A binder for this site on the HPt domain-containing protein from Algoriphagus faces a mixed chemical problem. The surface is mostly helical, with methionines, leucines and phenylalanines lying close to charged and polar groups, so a partner has to cover greasy patches without stripping water from polar atoms it cannot satisfy.

Target sequence: MTNNYPELHQRIAEMSEGDDDFKMELTMAIYNGLQELLQKYQEGHQEQDQVKIQQIRHKVKPTIAMFEFDDLAESLASGKEILESVGFGDQFTSHAEQFLNLVRKAITEVEYLTK

Starting nanobody (VHH): QVQLQESGGGLVQAGGSLRLSCAASGINPGLQILAWYRQTPGKQRERIAIIIPFDDIKYVDSVKGRFTISRDDAKNTMYLQMNSLIPEDTAVYYCNLRVFLGGRLLSFWGRGTQVTVSS

Backbone model:
């Protein structure tokens, strides 16, 4: 296990302001949202559905920024540029494989915080 | 700097509806946790509705099904639609904004708007 997001626990704790139940609600919301990101991005790629990709990107960007998932933010921006310039194809497939691996790592780190 | 201004409060009969607005200025939309609180005299502020990450929404049981929190990022405004009001909803309603700036959590509050529900 790597610690790709060393300040994530602190940011969640500060946002919850000492309320342990709210801390768990917030952590679960981040976990479930990253799971949805994984699912919808993969579906959008498999279906060649640019609208689905655009929608999930738009939905997650504020949270990605708020909790400083910077690698996800950079990869999302790259994927947007690829789709807008050349569309679906080998370049986007390579990007999607790398992006989904980053999302899986983020999910694993948030999952540790649910314990 | 950051300012929050509530509006839409007032006197309403039981069973009626009100829509509260909270206009924000001095801050960029979209990087925020947004909440409504209410307070009656002699009691602590109670968080009644909140929008948390990935636009997940939570309500306290006493307002669930009657109140709806929402936001309009284009207008930098948050709303609370209050339906089926009862006298126990009488309170000062506050909007609240939480955001990380420079590695610190900052919390901003509006001045409040009075809601009075008559029987």

All structures and outcomes here are computed rather than measured, with a model's score for the interface standing in for binding. Numbering is sequential along each chain and follows no antibody scheme. Each round makes two replacements in the baseline, the best design so far, so their separate effects can only be inferred.

## Round 1: P53H/R98N

The binder's Pro53, in CDR2, rests against target Leu26, Thr63 and Phe67, while its Arg98, in CDR3, forms a salt bridge with target Glu17. What happens with histidine and asparagine in their places?

Predicted binding is far weaker. The model cannot place this variant reliably, so there are no contacts to interpret. Losing both a rigid ring and a charge pair is a plausible cause.

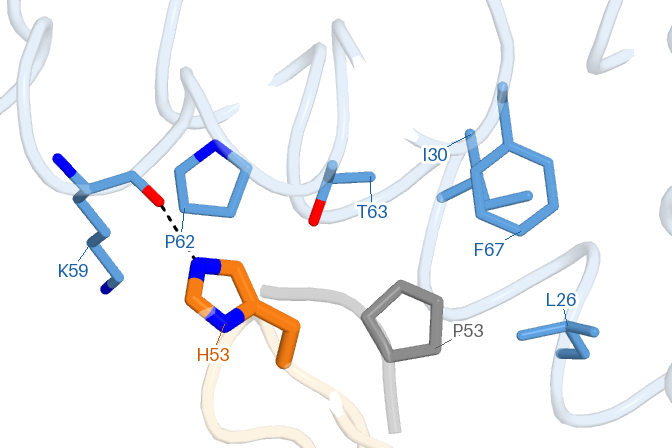
P53H near target Leu26, Thr63 and Phe67, with the old side chain gray, the new one orange and target residues blue. Each close-up shows one of several predicted models, with close polar atoms joined by dashes; the text counts only contacts that most of the models share.

## Round 2: I33V/L105A

Binder Ile33 (CDR1) touches target Met15 and Met66, and binder Leu105 (CDR3) touches target Glu14 and Met15. What does shortening both do?

The variant is predicted to bind more tightly and becomes the baseline. Val33 keeps Met15, Ala105 keeps Glu14, and binder Phe100 now reaches target Met66 and Phe67. The smaller side chains may give that ring room to settle.

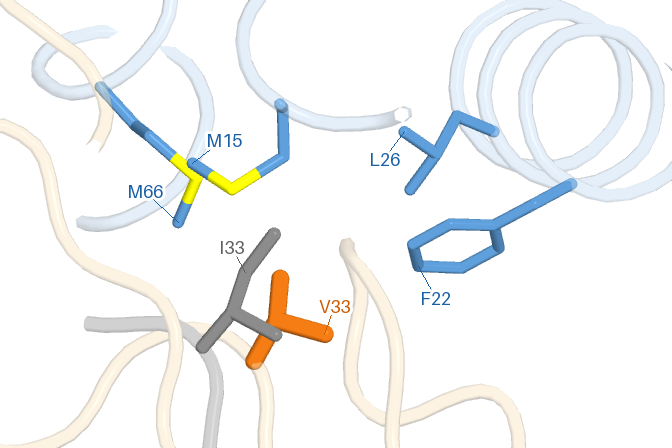
I33V beside target Met15, Phe22, Leu26 and Met66.

## Round 3: I52V/S107F

Binder Ile52 (CDR2) lies against target Phe22, Leu26 and Ala29, while binder Ser107 (CDR3) only grazes target Glu17. How does trimming one and enlarging the other fare?

It is inferior by the score. Phe107 meets Glu17, but Val52 loses Leu26. A ring against a carboxylate is probably poor compensation for a hydrophobic contact.

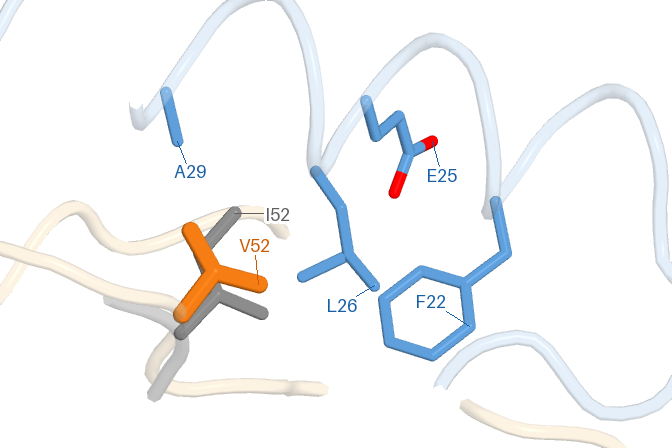
I52V beside target Phe22, Leu26 and Ala29.

## Round 4: I52L/D56T

Binder Ile52 still covers those three residues, and nearby Asp56 in CDR2 skims target Ala29. What follows from leucine and threonine here?

Predicted binding is far stronger, and both replacements carry forward. Leu52 touches target Phe22 and Leu26, Thr56 still skims Ala29, and binder Lys58 gains a salt bridge to target Glu25. Different branching at 52, or one less negative charge near the lysine, may favor that pairing.

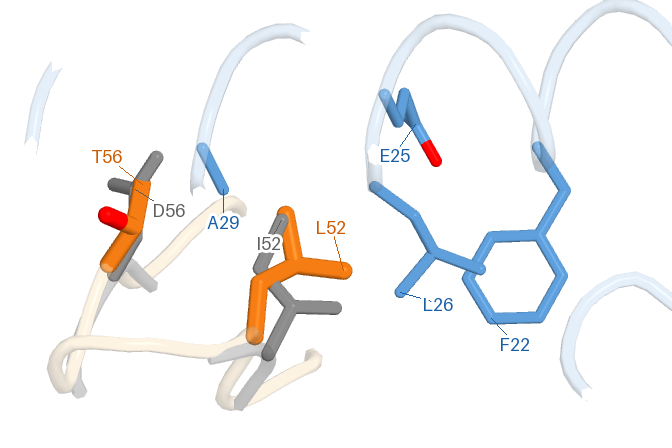
I52L/D56T with target Phe22, Glu25, Leu26 and Ala29.

## Round 5: V33I/F100S

Binder Val33 touches target Met15, and Phe100 in CDR3 spans target Arg11, Met15, Met66 and Phe67. What if isoleucine returns and the ring gives way to serine?

The design is predicted to bind more weakly. Ile33 adds target Leu26 and Met66, but Ser100 hardly reaches Arg11 and Met66. The lost aromatic coverage likely outweighs the gain.

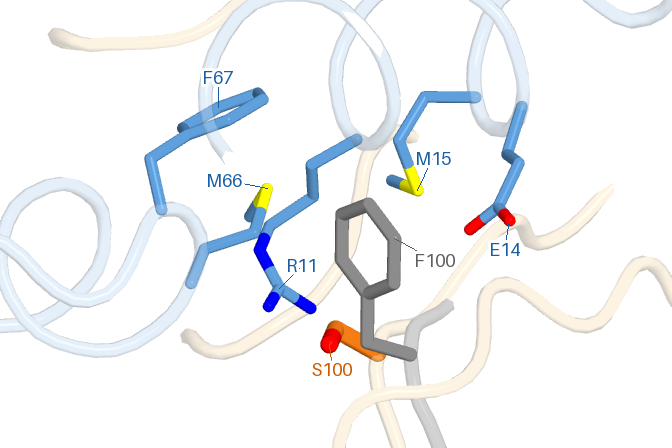
F100S among target Arg11, Met15, Met66 and Phe67.

## Round 6: F54L/R98Y

Phe54 in CDR2 nestles among target Ile30, Gly33, Leu34, Val60 and Thr63, with a backbone hydrogen bond to Thr63. Binder Arg98 touches target Met15 and Phe22 and pairs with Glu17. How do leucine and tyrosine compare?

They are far inferior by the score. Leu54 retains only Gly33 and Val60, and Tyr98 only Met15. The hydrogen bond and the salt bridges to target Glu17 and Glu25 vanish, so either replacement could be responsible.

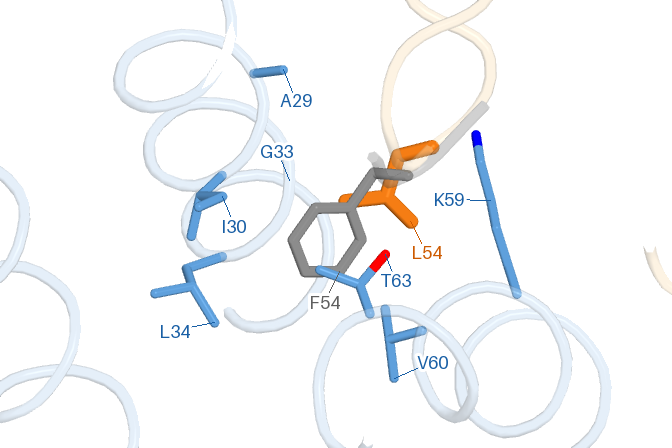
F54L among target Ile30, Gly33, Leu34, Val60 and Thr63.

## Round 7: Q32A/P53G

Binder Gln32 (CDR1) leans on target Met66, and binder Pro53 on target Leu26, Ile30, Thr63 and Phe67. What comes of paring both down?

Predicted binding is weaker. Ala32 and Gly53 make only glancing contacts, and binder Lys58 loses its salt bridge. Glycine probably loosens the loop as well as removing nonpolar surface.

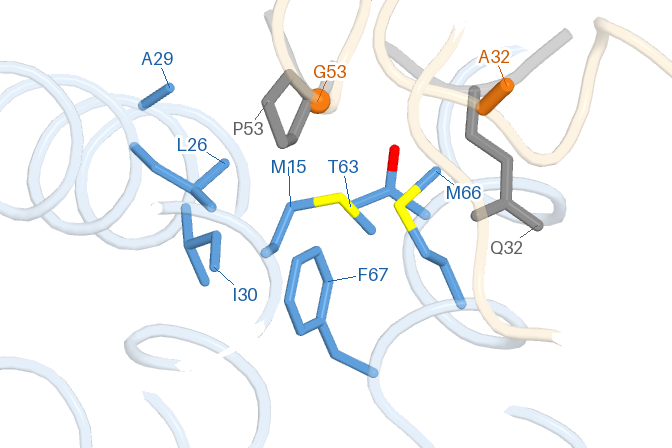
Q32A/P53G near target Leu26, Thr63, Met66 and Phe67.

## Round 8: F54L/K58F

Binder Phe54 occupies the pocket around target Gly33, and binder Lys58 (CDR2) pairs with target Glu25. What do leucine at 54 and phenylalanine at 58 yield?

This variant is predicted to bind far more weakly. Leu54 picks up target Lys59 but loses Ile30, Leu34 and Thr63, hydrogen bond included. Phe58 touches Glu25 without matching its charge. A new salt bridge from binder Arg47 to target Asp19 apparently cannot compensate.

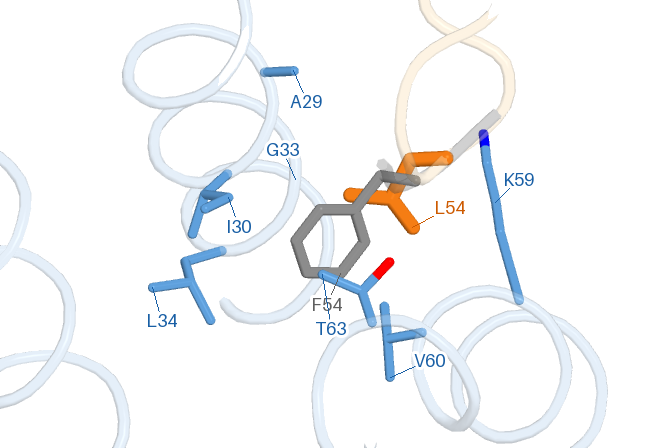
F54L with target Ile30, Gly33, Lys59 and Val60.

## Round 9: N28L/T56E

Binder Asn28 (CDR1) has no lasting contact with the target, and binder Thr56 just brushes target Ala29. Does changing these peripheral positions matter?

The result is superior by the score and becomes the baseline. Glu56 rests on Ala29 and hydrogen-bonds to target Asn32, while Leu28 finds no steady partner. Glutamate's reach is the visible explanation, though an indirect effect of Leu28 remains possible.

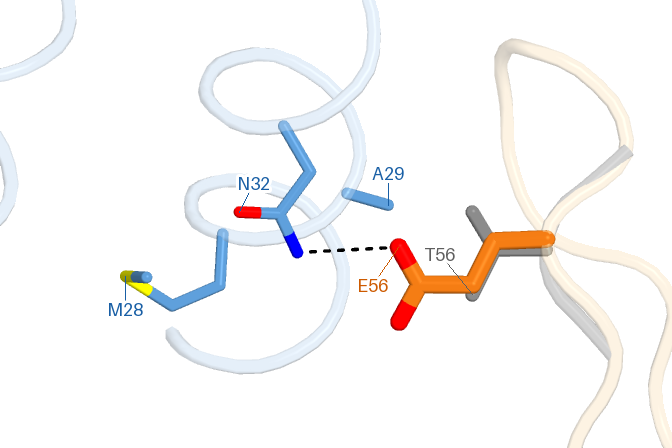
T56E beside target Met28, Ala29 and Asn32.

## Round 10: E56D/A105L

Binder Glu56 engages target Ala29 and Asn32, and binder Ala105 now touches target Glu14 and Met15. What if both revert to their starting identities?

Predicted binding weakens. Asp56 keeps Ala29 but seems too short to bond with Asn32. Leu105 adds target Glu17, yet binder Arg98 loses its packing against Met15 and binder Phe100 loses target Met66, which suggests crowding.

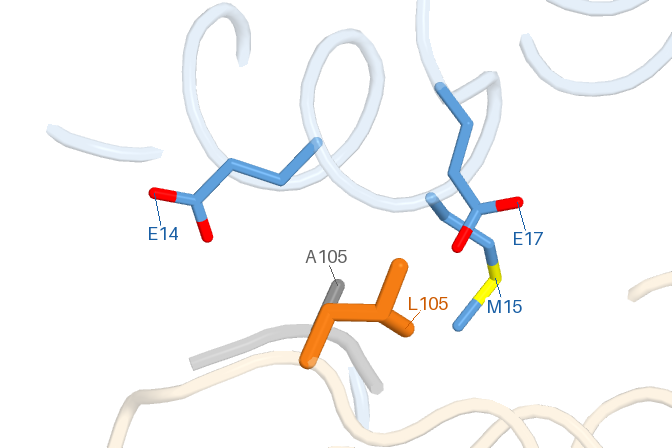
A105L beside target Glu14, Met15 and Glu17.

## Round 11: F54L/G103M

Binder Phe54 sits in its pocket, while Gly103 in CDR3 scarcely meets target Glu14. How does leucine at 54 perform alongside methionine at 103?

The pair is far inferior by the score. Met103 reaches target Arg11, but Leu54 again lacks target Ile30, Leu34 and the hydrogen bond to Thr63. Three large drops with different partners point to F54L as the likely cause.

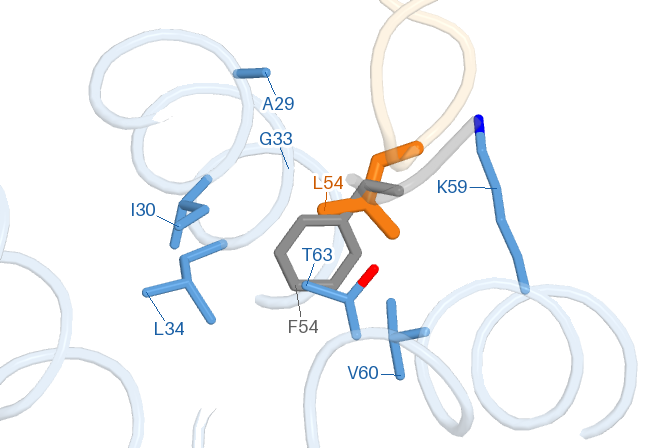
F54L near target Ile30, Leu34, Val60 and Thr63.

## Round 12: V33P/F100Y

Binder Val33 and Phe100 share target Met15, with the ring also covering target Arg11, Met66 and Phe67. What do a proline and an added hydroxyl change?

The variant is predicted to bind more weakly. Pro33 keeps Met15. Tyr100 keeps Arg11 and hydrogen-bonds to target Glu14 but leaves the three hydrophobic residues, as though its hydroxyl draws the ring away.

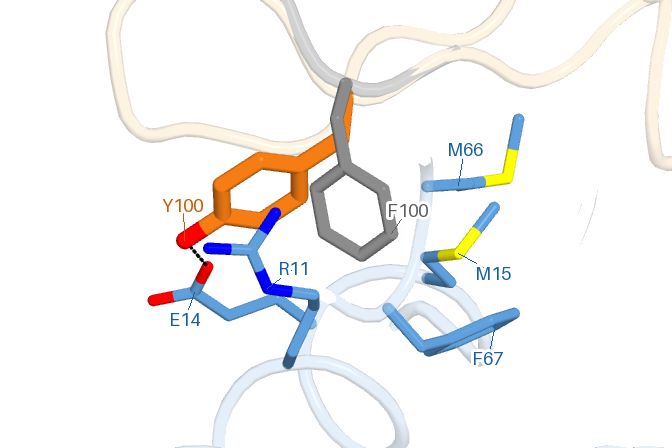
F100Y among target Arg11, Glu14, Met15, Met66 and Phe67.

## Round 13: Q32D/K58I

Binder Gln32 contacts target Met66, and binder Lys58 bridges to target Glu25. What is the effect of adding an acid and removing a base?

By the score, this design is inferior. Asp32 and Ile58 keep the same neighbors, but the salt bridge goes, as does binder Arg98's hydrogen bond to the target's Met15 backbone. A more negative binder probably suits this glutamate-bearing surface less well.

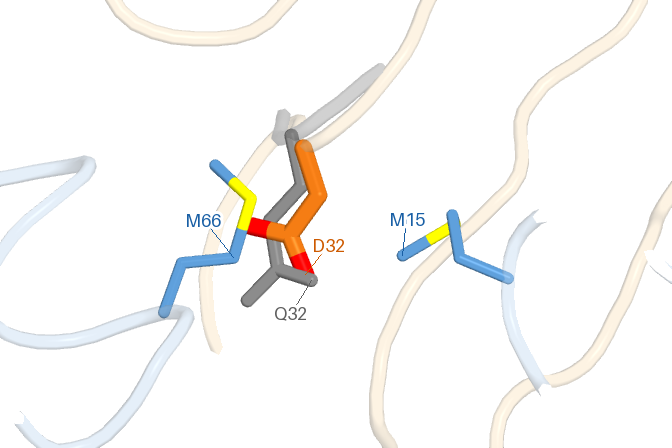
Q32D beside target Met15 and Met66.

## Round 14: F54V/K58N

With binder Phe54 reaching target Ile30 and Leu34, and binder Lys58 paired with target Glu25, how do the shorter valine and asparagine fare?

Predicted binding is weaker. Val54 misses Ile30, Leu34 and target Val60 but preserves the backbone bond to Thr63, and Asn58 hydrogen-bonds to Glu25. Each appears to be only a partial substitute.

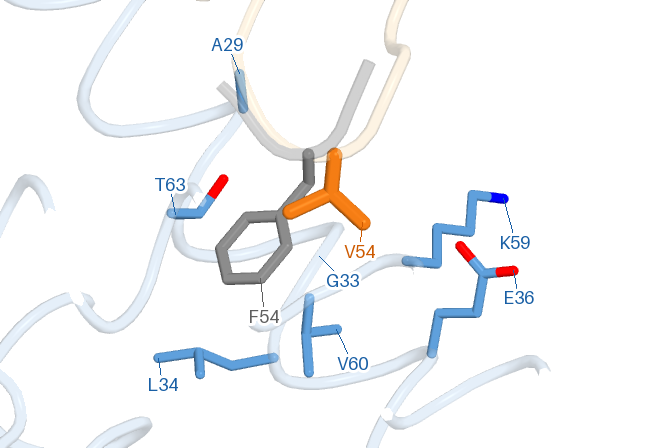
F54V among target Gly33, Leu34, Lys59, Val60 and Thr63.

## Round 15: P53E/R104K

Binder Pro53 lies on target Leu26, Ile30 and Phe67, while Arg104 in CDR3 grazes target Glu14. What happens with glutamate and lysine?

The design is predicted to bind far more weakly. Lys104 has no stable contact. Glu53 keeps proline's neighbors and hydrogen-bonds to target Thr63, but binder Phe54 loses its backbone bond to that residue. Burying a charge among hydrophobic side chains is likely costly too.

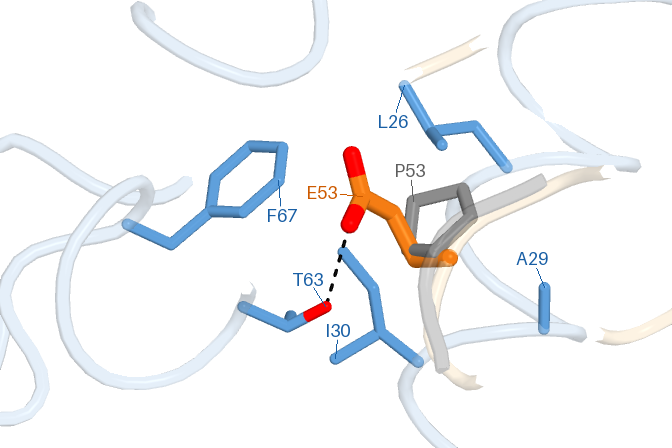
P53E among target Leu26, Ile30, Thr63 and Phe67.

## Round 16: F100L/A105K

Binder Phe100 covers target Arg11, Met15, Met66 and Phe67, and binder Ala105 touches target Glu14 and Met15. Where do leucine and lysine leave the design?

They leave it inferior by the score. Leu100 keeps the same partners and Lys105 gains a salt bridge to target Glu17, but binder Lys58 loses its bridge and binder Arg98 its hydrogen bond to Met15. The new charge pair may come at the expense of existing interactions.

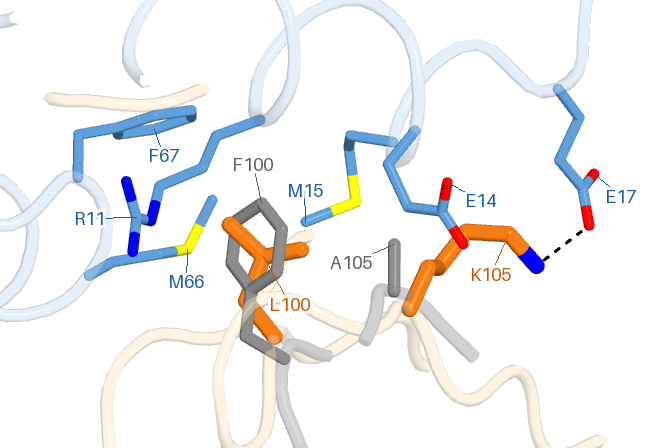
F100L/A105K with target Arg11, Met15, Glu17 and Met66.

## Round 17: F54I/E56D

Binder Phe54 lies over target Gly33, and binder Glu56 bonds to neighboring target Asn32. What do isoleucine and aspartate do here?

Predicted binding is weaker. Ile54 holds the backbone bond to target Thr63 without reaching Ile30 or Leu34, Asp56 loses Asn32, and binder Lys58 loses its salt bridge. Both replacements seem to lack reach.

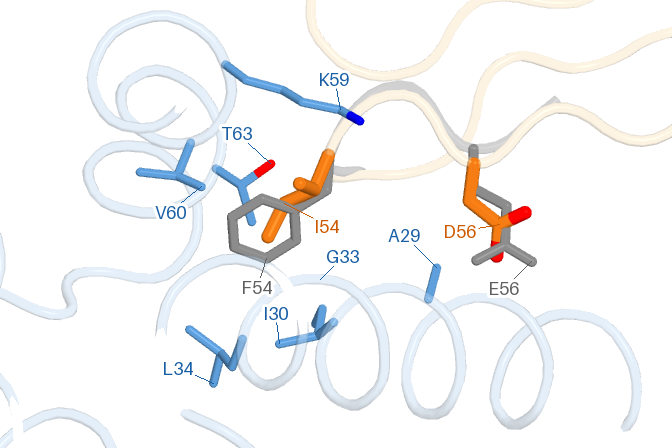
F54I/E56D near target Ala29, Ile30, Leu34 and Thr63.

## Round 18: L52W/F100W

In this baseline, binder Leu52 touches only target Ala29, while binder Phe100 spans the patch around target Met15 and Met66. What do two tryptophans bring?

The variant is predicted to bind more weakly. Trp52 adds target Phe22, Glu25 and Leu26, but binder Lys58 loses its salt bridge, and Trp100 meets only target Arg11 and Glu14. The larger rings may not fit without displacing useful contacts.

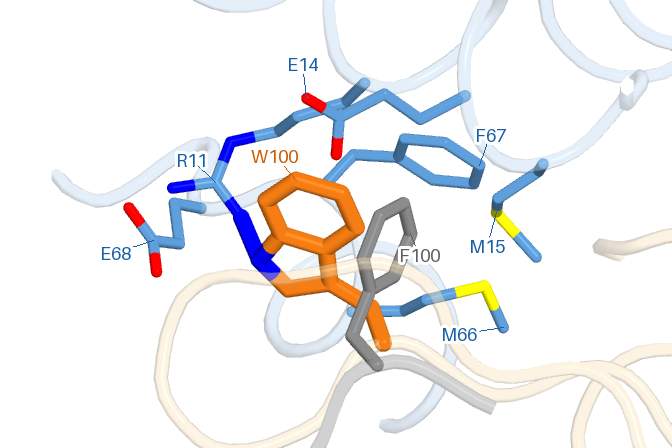
F100W among target Arg11, Glu14, Met15, Met66 and Phe67.

## What the predictions favor

The best design is the baseline from round 9. It carries N28L/I33V/I52L/D56E/L105A and is predicted to bind far more tightly than the starting nanobody.

Final sequence: QVQLQESGGGLVQAGGSLRLSCAASGILPGLQVLAWYRQTPGKQRERIAIILPFDEIKYVDSVKGRFTISRDDAKNTMYLQMNSLIPEDTAVYYCNLRVFLGGRALSFWGRGTQVTVSS

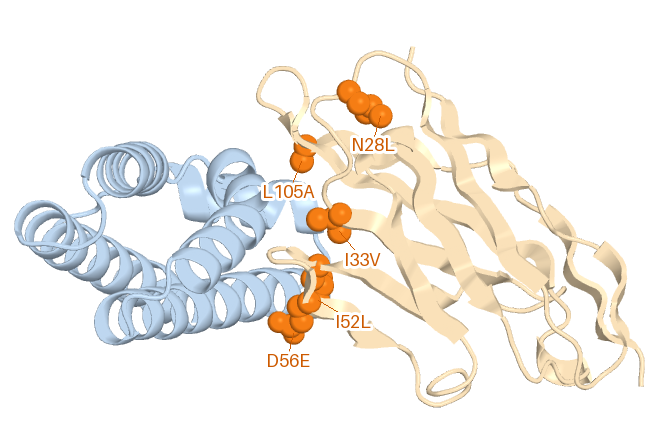
The final complex, with the target pale blue, the binder pale orange and side chains that differ from the start as orange spheres.

The predictions favor a hydrophobic center built on three binder residues. Phe54 fills the space over target Gly33, reaching Ile30 and Leu34 while its backbone bonds to Thr63. Pro53 supplies a compact nonpolar ring beside it, and Phe100 covers target Met15, Met66 and Phe67.

Around that center, they favor long polar side chains: binder Arg98 for target Glu17, binder Lys58 for target Glu25, and binder Glu56 for target Asn32. Valine at binder position 33, leucine at 52 and alanine at 105 complete the preferred set, though each arrives with a second replacement.

The modelled outcomes argue against aliphatic residues at 54, especially leucine, which loses the backbone hydrogen bond every time. They also argue against replacing Pro53 or Phe100, shortening Glu56, enlarging Ala105 or removing the positive charge at 58 or 98. An extra contact is not expected to help if it displaces these interactions.